User: What is the target?

Expert: It is ribosomal RNA large subunit methyltransferase H from an unclassified Bdellovibrionales bacterium, possibly just one domain of it.

User: Where does the binder, a 65-residue minibinder, sit on it? These are the sequences.

Target: MKCGFYFLRGKTSAWAEAAAEEYTTKISNYIPFKREGLKSKLAERSKFEEKRRAEAEAILSKINPRDFVILFDESGRAFKNSIEFSREIVKTIESGANRLVFIIGGPYGFDERVTAVARARWSLSLLTMNHHVAQIAALEQIYRALTIWKGVPYHN

Starting binder: NMTREEVLEEVKRRFEELKEDGKLDVLNLIDAAGEVVKVVEDEEEREEVIEEVAKIFIEALKEIQ

Co-folded model of the target and the binder:
């Protein structure tokens, strides 16, 4: 089982990057895991729709036909709590997929070509404050699911 | 209206309450932070506060069991 985690590269922050790296290290102890920021070809003055299409091209370049693709998206399925959310990730891990691909949406939302290849669309919360919070929350939930999958108490 | 410092302290207080109640969970942390940040009516001020709140949020995640 391999896992890819892709997000749209934006303004970076040392504290946010450090937090994401910490979870990436923890996750990598359980499965081969690649976290990568995607850069789309954007002119600063490009229209909203052109930016969304460019992001889709970057996303689709990382997806293989047999990938189990999960989108983190505000319009996706919402869960009652983190336990329910982690259990759903465990079900996906146990589905027999060769590679899981998690994708964090950008500010422009997902182009239809991306949603057409996704196996699931999930929401972390209706009140996501910014892209750093969204990314790190997703990583924490993936880590929690891996601890449940392996029967390891989640702590420290 | 709450000051920036009051917003940050209220976020910390709600996070500690969640911890004490055994509800320290990423979704609960997001909801609590969002409820507090909403009271900041000025959009520019709110964006500045959100950056600080995100740091508090990330520190709180380290305490999740």
């Amino acid at each position: 089982m391999k896992c890819g985690f892709y997000f749209l590269r934006g303004k970076t922050s040392a504290w946010a990057e450090a937090a994401a790296e910490e979870y990436t290290t923890k996750i990598s102890n359980y499965i081969p895991f690649k976290r990568e920021g995607l850069k789309s070809k954007l002119a600063e003055r490009s229209k909203f729709e052109e930016k969304r299409r460019a992001e889709a091209e970057a996303i689709l370049s990382k997806i293989n036909p047999r990938d189990f693709v999960i989108l983190f998206d505000e319009s996706g399925r919402a869960f009652k709590n983190s336990i329910e959310f982690s259990r759903e990730i465990v079900k996906t891990i146990e589905s027999g997929a060769n590679r899981l691909v998690f994708i964090i949406g950008g500010p422009y939302g997902f182009d239809e070509r991306v949603t057409a290849v996704a196996r699931a669309r999930w929401s972390l919360s209706l009140l996501t404050m910014n892209h750093h919070v969204a990314q790190i929350a997703a990583l924490e939930q993936i880590y929690r699911a891996l601890t449940i999958w392996k029967g390891v108490p989640y702590h420290n | 209206n709450m000051t920036r410092e009051e917003v940050l302290e209220e976020v910390k207080r709600r996070f500690e309450e969640l911890k004490e109640d055994g509800k320290l969970d990423v979704l609960n942390l997001i909801d609590a932070a969002g409820e507090v940040v909403k009271v900041v009516e000025d959009e520019e001020e709110r964006e500045e506060v959100i950056e600080e709140v995100a740091k508090i949020f990330i520190e709180a995640l380290k305490e999740i069991q």

Expert: Its second and third helices and its tail lie against target helices bearing Trp15, Ser82, Val133 and Gln141, and loops bearing Leu124, Met129 and Tyr154. All structures and binding effects here are computed, not measured.

User: The binder's Ile64, in the tail, rests on the target's Tyr154. Is leucine in its place expected to increase affinity?

Expert: No; essentially no change is expected. Leucine also rests on Tyr154, so these similar side chains seem interchangeable here. The starting binder remains the working design.

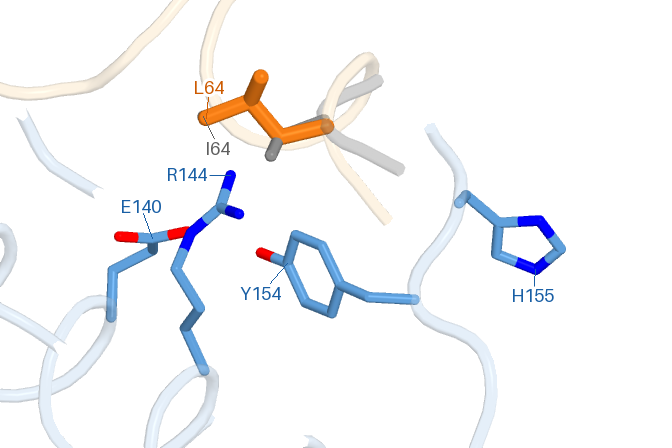
Leucine in place of Ile64 near the target's Arg144 and Tyr154, with the old side chain gray, the new one orange and target residues blue. These views use one predicted model apiece and draw its polar contacts as dashes; the description keeps to bonds found in a majority of the models.

User: The binder's Leu27, in helix 2, touches the target's Asn81 and Leu124. Should I expect isoleucine there to boost binding?

Expert: No, expect about the same. Isoleucine keeps Asn81 and lets go of Leu124, apparently at little cost. Leu27 stays.

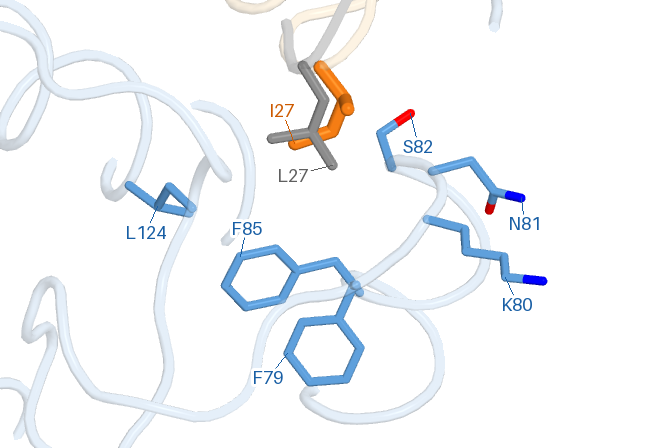
Isoleucine in place of Leu27, with the target's Asn81 and Leu124.

User: In binder helix 3, Glu51 grazes the target's Ser13, Trp15 and Asn130, while Ile58 lies against Trp15, Ala19 and Ile136. With aspartate in place of Glu51 and valine in place of Ile58, would predicted binding get stronger?

Expert: Yes, it would. Asp51 forms a salt bridge with the target's Lys11, and Val58 keeps Trp15 and Ile136. The charge pairing may help, though the substitutions cannot be judged separately. Both enter the working design.

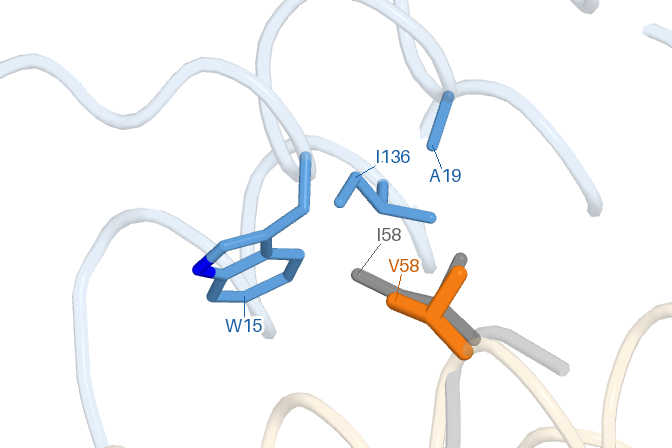
Valine in place of Ile58, with the target's Trp15, Ala19 and Ile136.

User: The binder's Ala54 sits against the target's Trp15, and its Leu61 brushes Tyr23 and Ile136. Up, down or flat: what is predicted for arginine in place of Ala54 with tyrosine in place of Leu61?

Expert: Far down. The binder no longer has a reliably predicted position, so its contacts cannot be read. Either larger side chain might crowd the interface. Neither is kept.

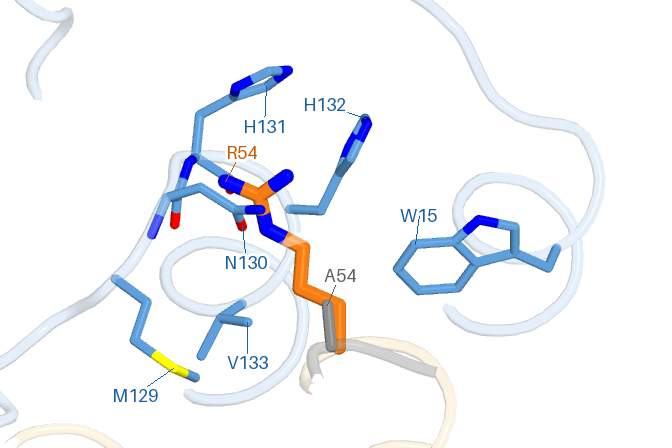
Arginine in place of Ala54, laid onto the earlier design's pose, near the target's Trp15 and Val133.

User: The binder's Val26, in helix 2, touches the target's Ala137 and Gln141. Is threonine in its place expected to increase affinity?

Expert: Yes, an increase is expected. Threonine keeps those contacts and hydrogen-bonds to the target's Glu140 and Gln141. It resembles valine in shape, but its hydroxyl probably suits these polar neighbours better than a methyl does. Thr26 is carried forward.

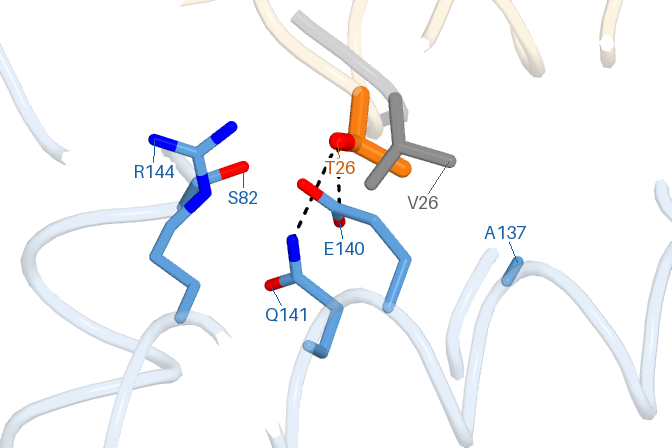
Threonine in place of Val26, with the target's Ala137, Glu140 and Gln141.

User: The binder's Leu27 now nestles among the target's Phe79, Asn81, Ser82, Phe85 and Leu124, and its Ala54 meets Trp15. Should I expect phenylalanine in place of Leu27 with glycine in place of Ala54 to boost binding?

Expert: Yes, a boost is likely. Phe27 keeps those neighbours and reaches Gln141. Gly54 hardly meets Trp15, while the binder's Asp51 now lies against that ring and hydrogen-bonds to it. A better-filled pocket or more room by Trp15 could be responsible. The working design takes both.

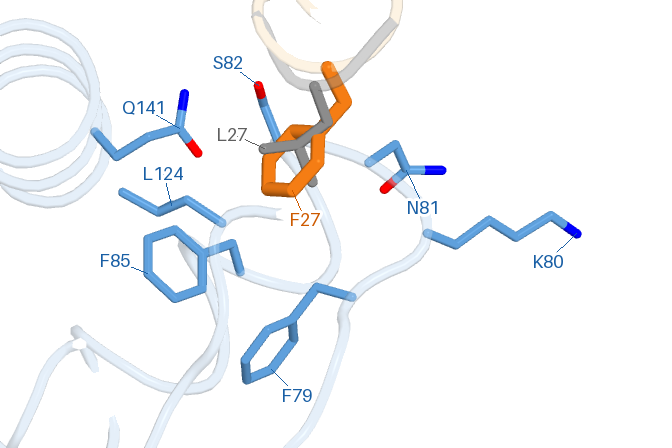
Phenylalanine in place of Leu27, with the target's Phe79, Phe85, Leu124 and Gln141.

User: The binder's Gly34, in helix 2, only skims the target's Thr128 and Met129. If it were leucine, would predicted binding get stronger?

Expert: No, it would weaken instead. Leucine does press against Met129, so added contact is no guarantee of improvement. The target's loop may run too close for a bulky side chain. Gly34 stays.

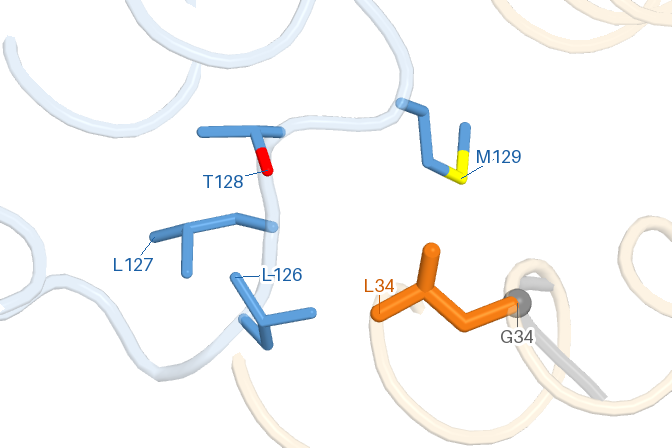
Leucine in place of Gly34, with the target's Thr128 and Met129.

User: The binder's Lys62, late in helix 3, touches the target's Asn156 and hydrogen-bonds to it through the backbone. Is the prediction for tryptophan in place of Lys62 up, down or flat?

Expert: Down. Tryptophan leaves Asn156 for the target's Glu22, and the binder's Ile64 loses Arg144. The large ring may dislodge the binder's end from these polar residues. Lys62 is retained.

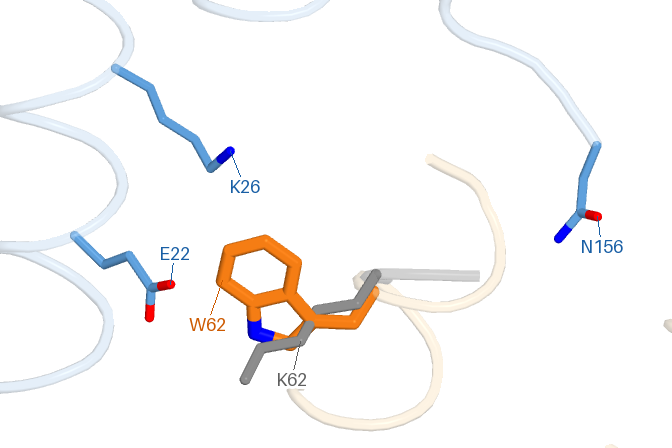
Tryptophan in place of Lys62, with the target's Glu22 and Asn156.

User: The binder's Phe57, in helix 3, covers the target's Val133 and Ala137. Is glycine in its place expected to increase affinity?

Expert: No; a large decrease is expected. Glycine makes no lasting contact with the target. Removing the ring probably leaves a gap over this hydrophobic patch, and glycine may also loosen the helix. Phe57 stays.

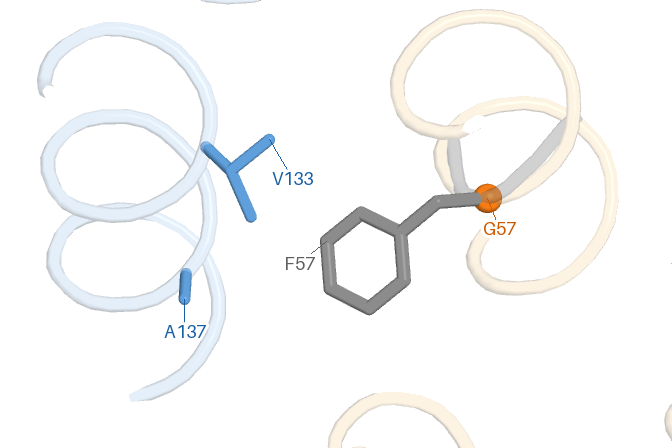
Glycine in place of Phe57, with the target's Val133 and Ala137.

User: The binder's Gly34 and, in helix 3, Val53 both lightly touch the target's Met129. Should I expect valine in place of Gly34 with tryptophan in place of Val53 to boost binding?

Expert: No, expect a steep decline. Val34 meets Met129 and Trp53 reaches Val133, while the binder's Ala33 loses Met129. Crowding is plausible, as with leucine at 34, but either substitution could be responsible. Both are dropped.

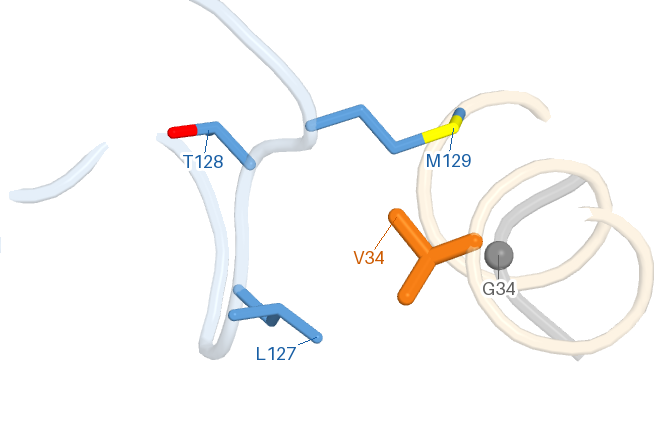
Valine in place of Gly34, with the target's Thr128 and Met129.

User: The binder's Asp51 hydrogen-bonds to the target's Trp15, and its Val53 is just within reach of Met129. With proline in place of Asp51 and isoleucine in place of Val53, would predicted binding get stronger?

Expert: No, it would weaken. Ile53 sits more firmly on Met129, but Pro51 loses the hydrogen bond and only grazes Trp15. Proline also tends to disrupt helices, making it a suspect, though its effect is not isolated. The working design is unchanged.

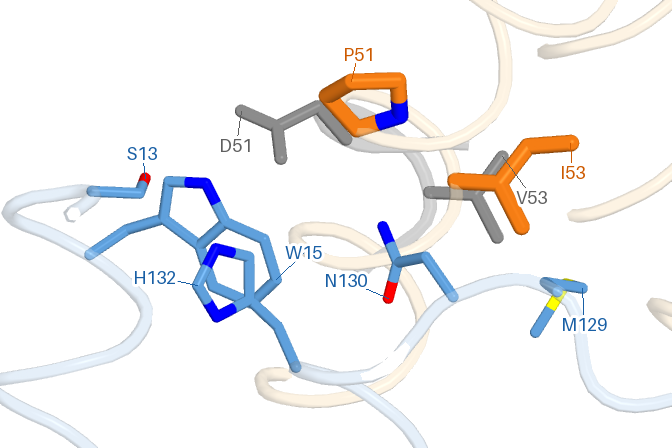
Proline in place of Asp51 and isoleucine in place of Val53, with the target's Trp15, Met129 and Asn130.

User: The binder's Phe27 occupies the target's pocket by Phe79 and Phe85, and its Lys62 holds Asn156. Up, down or flat: what is predicted for tyrosine in place of Phe27 with arginine in place of Lys62?

Expert: Down. Tyr27 keeps the same neighbours, and Arg62 trades Asn156 for a salt bridge with the target's Glu22. The cost may come from burying a hydroxyl, or from leaving Asn156, as tryptophan did. Neither is adopted.

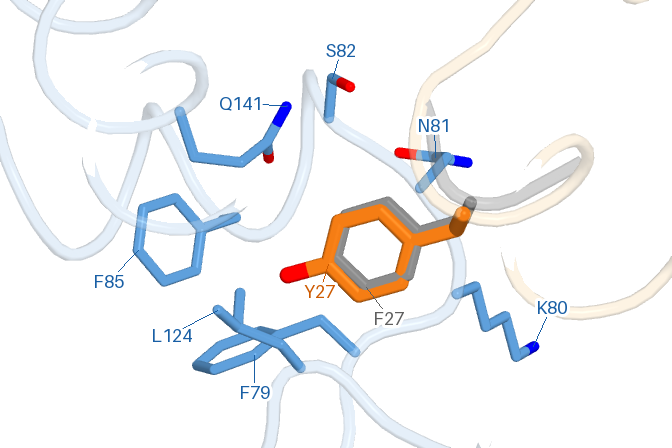
Tyrosine in place of Phe27, with the target's Phe79, Phe85 and Leu124.

User: The binder's Phe27 also touches the target's Asn81, Ser82, Leu124 and Gln141. Is asparagine in its place expected to increase affinity?

Expert: No; a decrease is expected. Asparagine only brushes Phe79, Lys80, Asn81 and Gln141, and loses Phe85 and Leu124. It is probably too small and polar to fill this partly hydrophobic pocket. Phe27 stays.

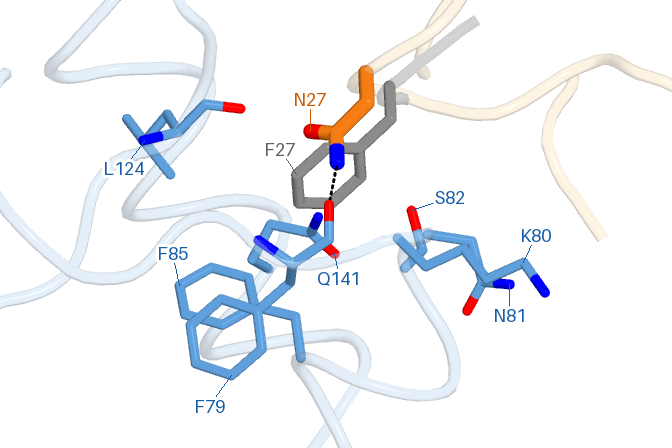
Asparagine in place of Phe27, with the target's Phe79, Asn81, Phe85 and Leu124.

User: The binder's Leu61, in helix 3, now leans on the target's Glu140. Should I expect threonine there to boost binding?

Expert: No, expect a decline. Threonine hydrogen-bonds to the target's Tyr23, but the binder's Asp25 and Thr26 lose their hydrogen bonds to Ser82 and Gln141. The shorter side chain may let the binder shift, costing more than it gains. Leu61 remains.

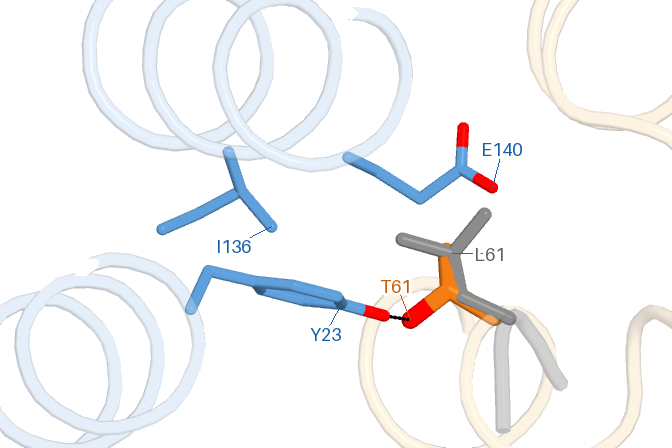
Threonine in place of Leu61, with the target's Tyr23, Ile136 and Glu140.

User: The binder's Ile50, in helix 3, lies against the target's Met129 and Asn130. If it were leucine, would predicted binding get stronger?

Expert: Yes, it would. Leucine has the same partners, and the binder's Glu47 gains a salt bridge with the target's Lys11. Leucine suits helices better than isoleucine, and may seat this stretch more comfortably. Leu50 joins the working design.

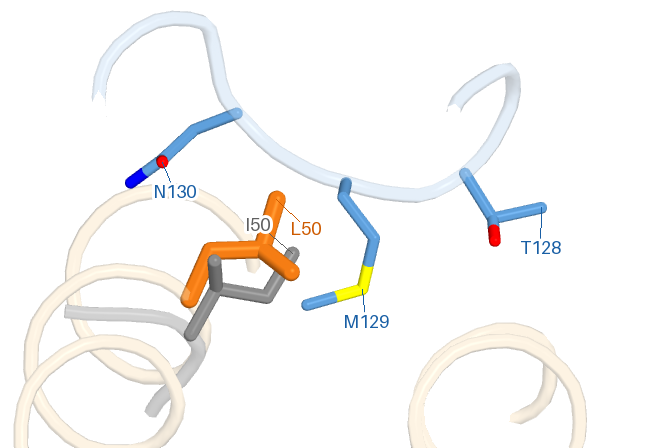
Leucine in place of Ile50, with the target's Met129 and Asn130.

User: The binder's Lys38, in helix 2, touches the target's Thr128, and its Ile64 now meets Arg144. Is the prediction up, down or flat for serine in place of Lys38 with leucine in place of Ile64?

Expert: Down. Ser38 has no stable target contact, Leu64 moves to Tyr154, and the Glu47 salt bridge disappears. Leucine at 64 was neutral earlier, which points toward the short serine, but the binder has changed since. Neither is kept.

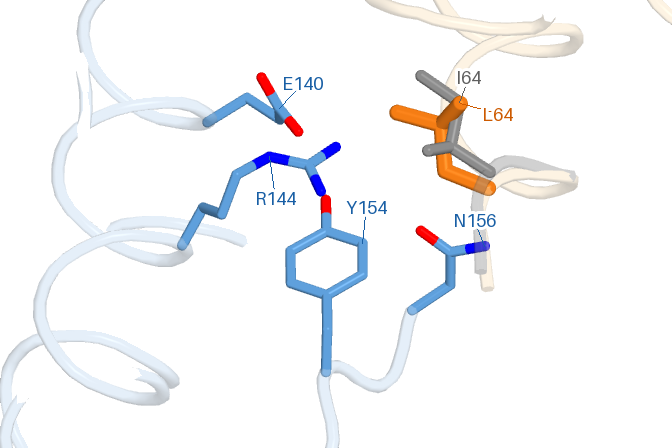
Leucine in place of Ile64, with the target's Arg144 and Tyr154.

User: The binder's Asp51 hydrogen-bonds to the target's Ser13 and Trp15, and its Phe57 covers Val133 and Ala137. Is glutamate in place of Asp51 with methionine in place of Phe57 expected to increase affinity?

Expert: No; a large decrease is expected. Glu51 keeps those hydrogen bonds, while Met57 holds Val133 but loses Ala137. Given the result with glycine, losing the ring is the likelier cause, though glutamate may contribute. Both are dropped.

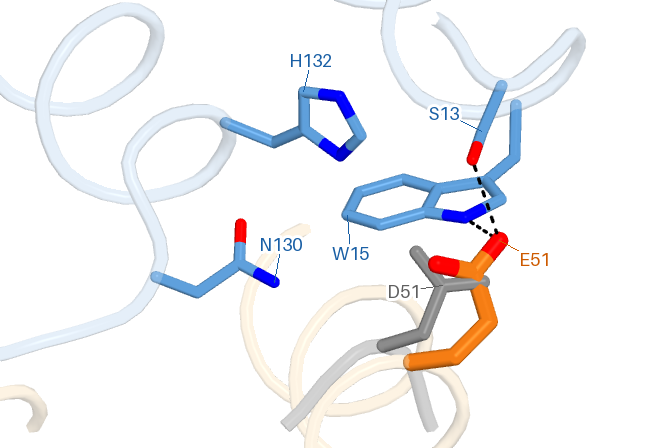
Glutamate in place of Asp51, with the target's Ser13 and Trp15.

User: Which design comes out best overall?

Expert: The one carrying Thr26, Phe27, Leu50, Asp51, Gly54 and Val58. It is predicted to bind far better than the starting binder, with a confidently modelled interface.

Final binder: NMTREEVLEEVKRRFEELKEDGKLDTFNLIDAAGEVVKVVEDEEEREEVLDEVGKIFVEALKEIQ

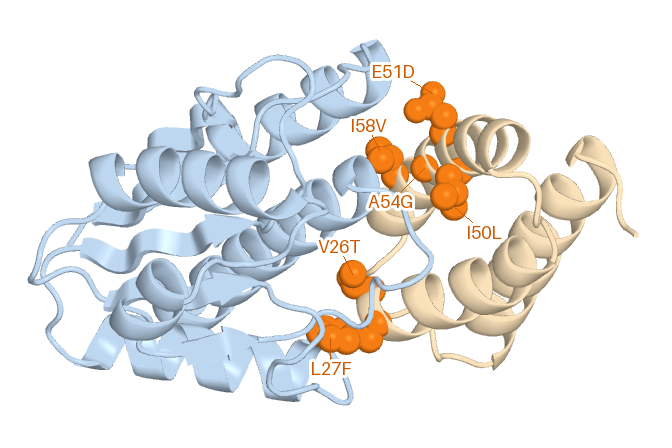
The final complex, with the target pale blue, the binder pale orange and side chains that differ from the start as orange spheres.

User: What does this target want from a binder?

Expert: The predictions favor phenylalanine at binder position 57, over the target's Val133 and Ala137, and a large hydrophobic side chain at 27, by Phe79, Phe85 and Leu124. They favor leucine at 50 against Met129, and at 61 by Tyr23 and Glu140. Around the target's Trp15, the best design combines Asp51, Gly54 and Val58, none assessed alone.

Among polar contacts, they favor the binder's Thr26 hydroxyl facing Glu140 and Gln141, and Lys62 beside Asn156. The binder's Asp25 and Glu47 also pair with Ser82 and Lys11.

They disfavor bulk at binder position 34, a small polar residue at 27, threonine at 61, tryptophan at 62 and loss of the ring at 57. Proline at 51 and large side chains at 53 or 54 are also suspect, though they appear only in paired substitutions.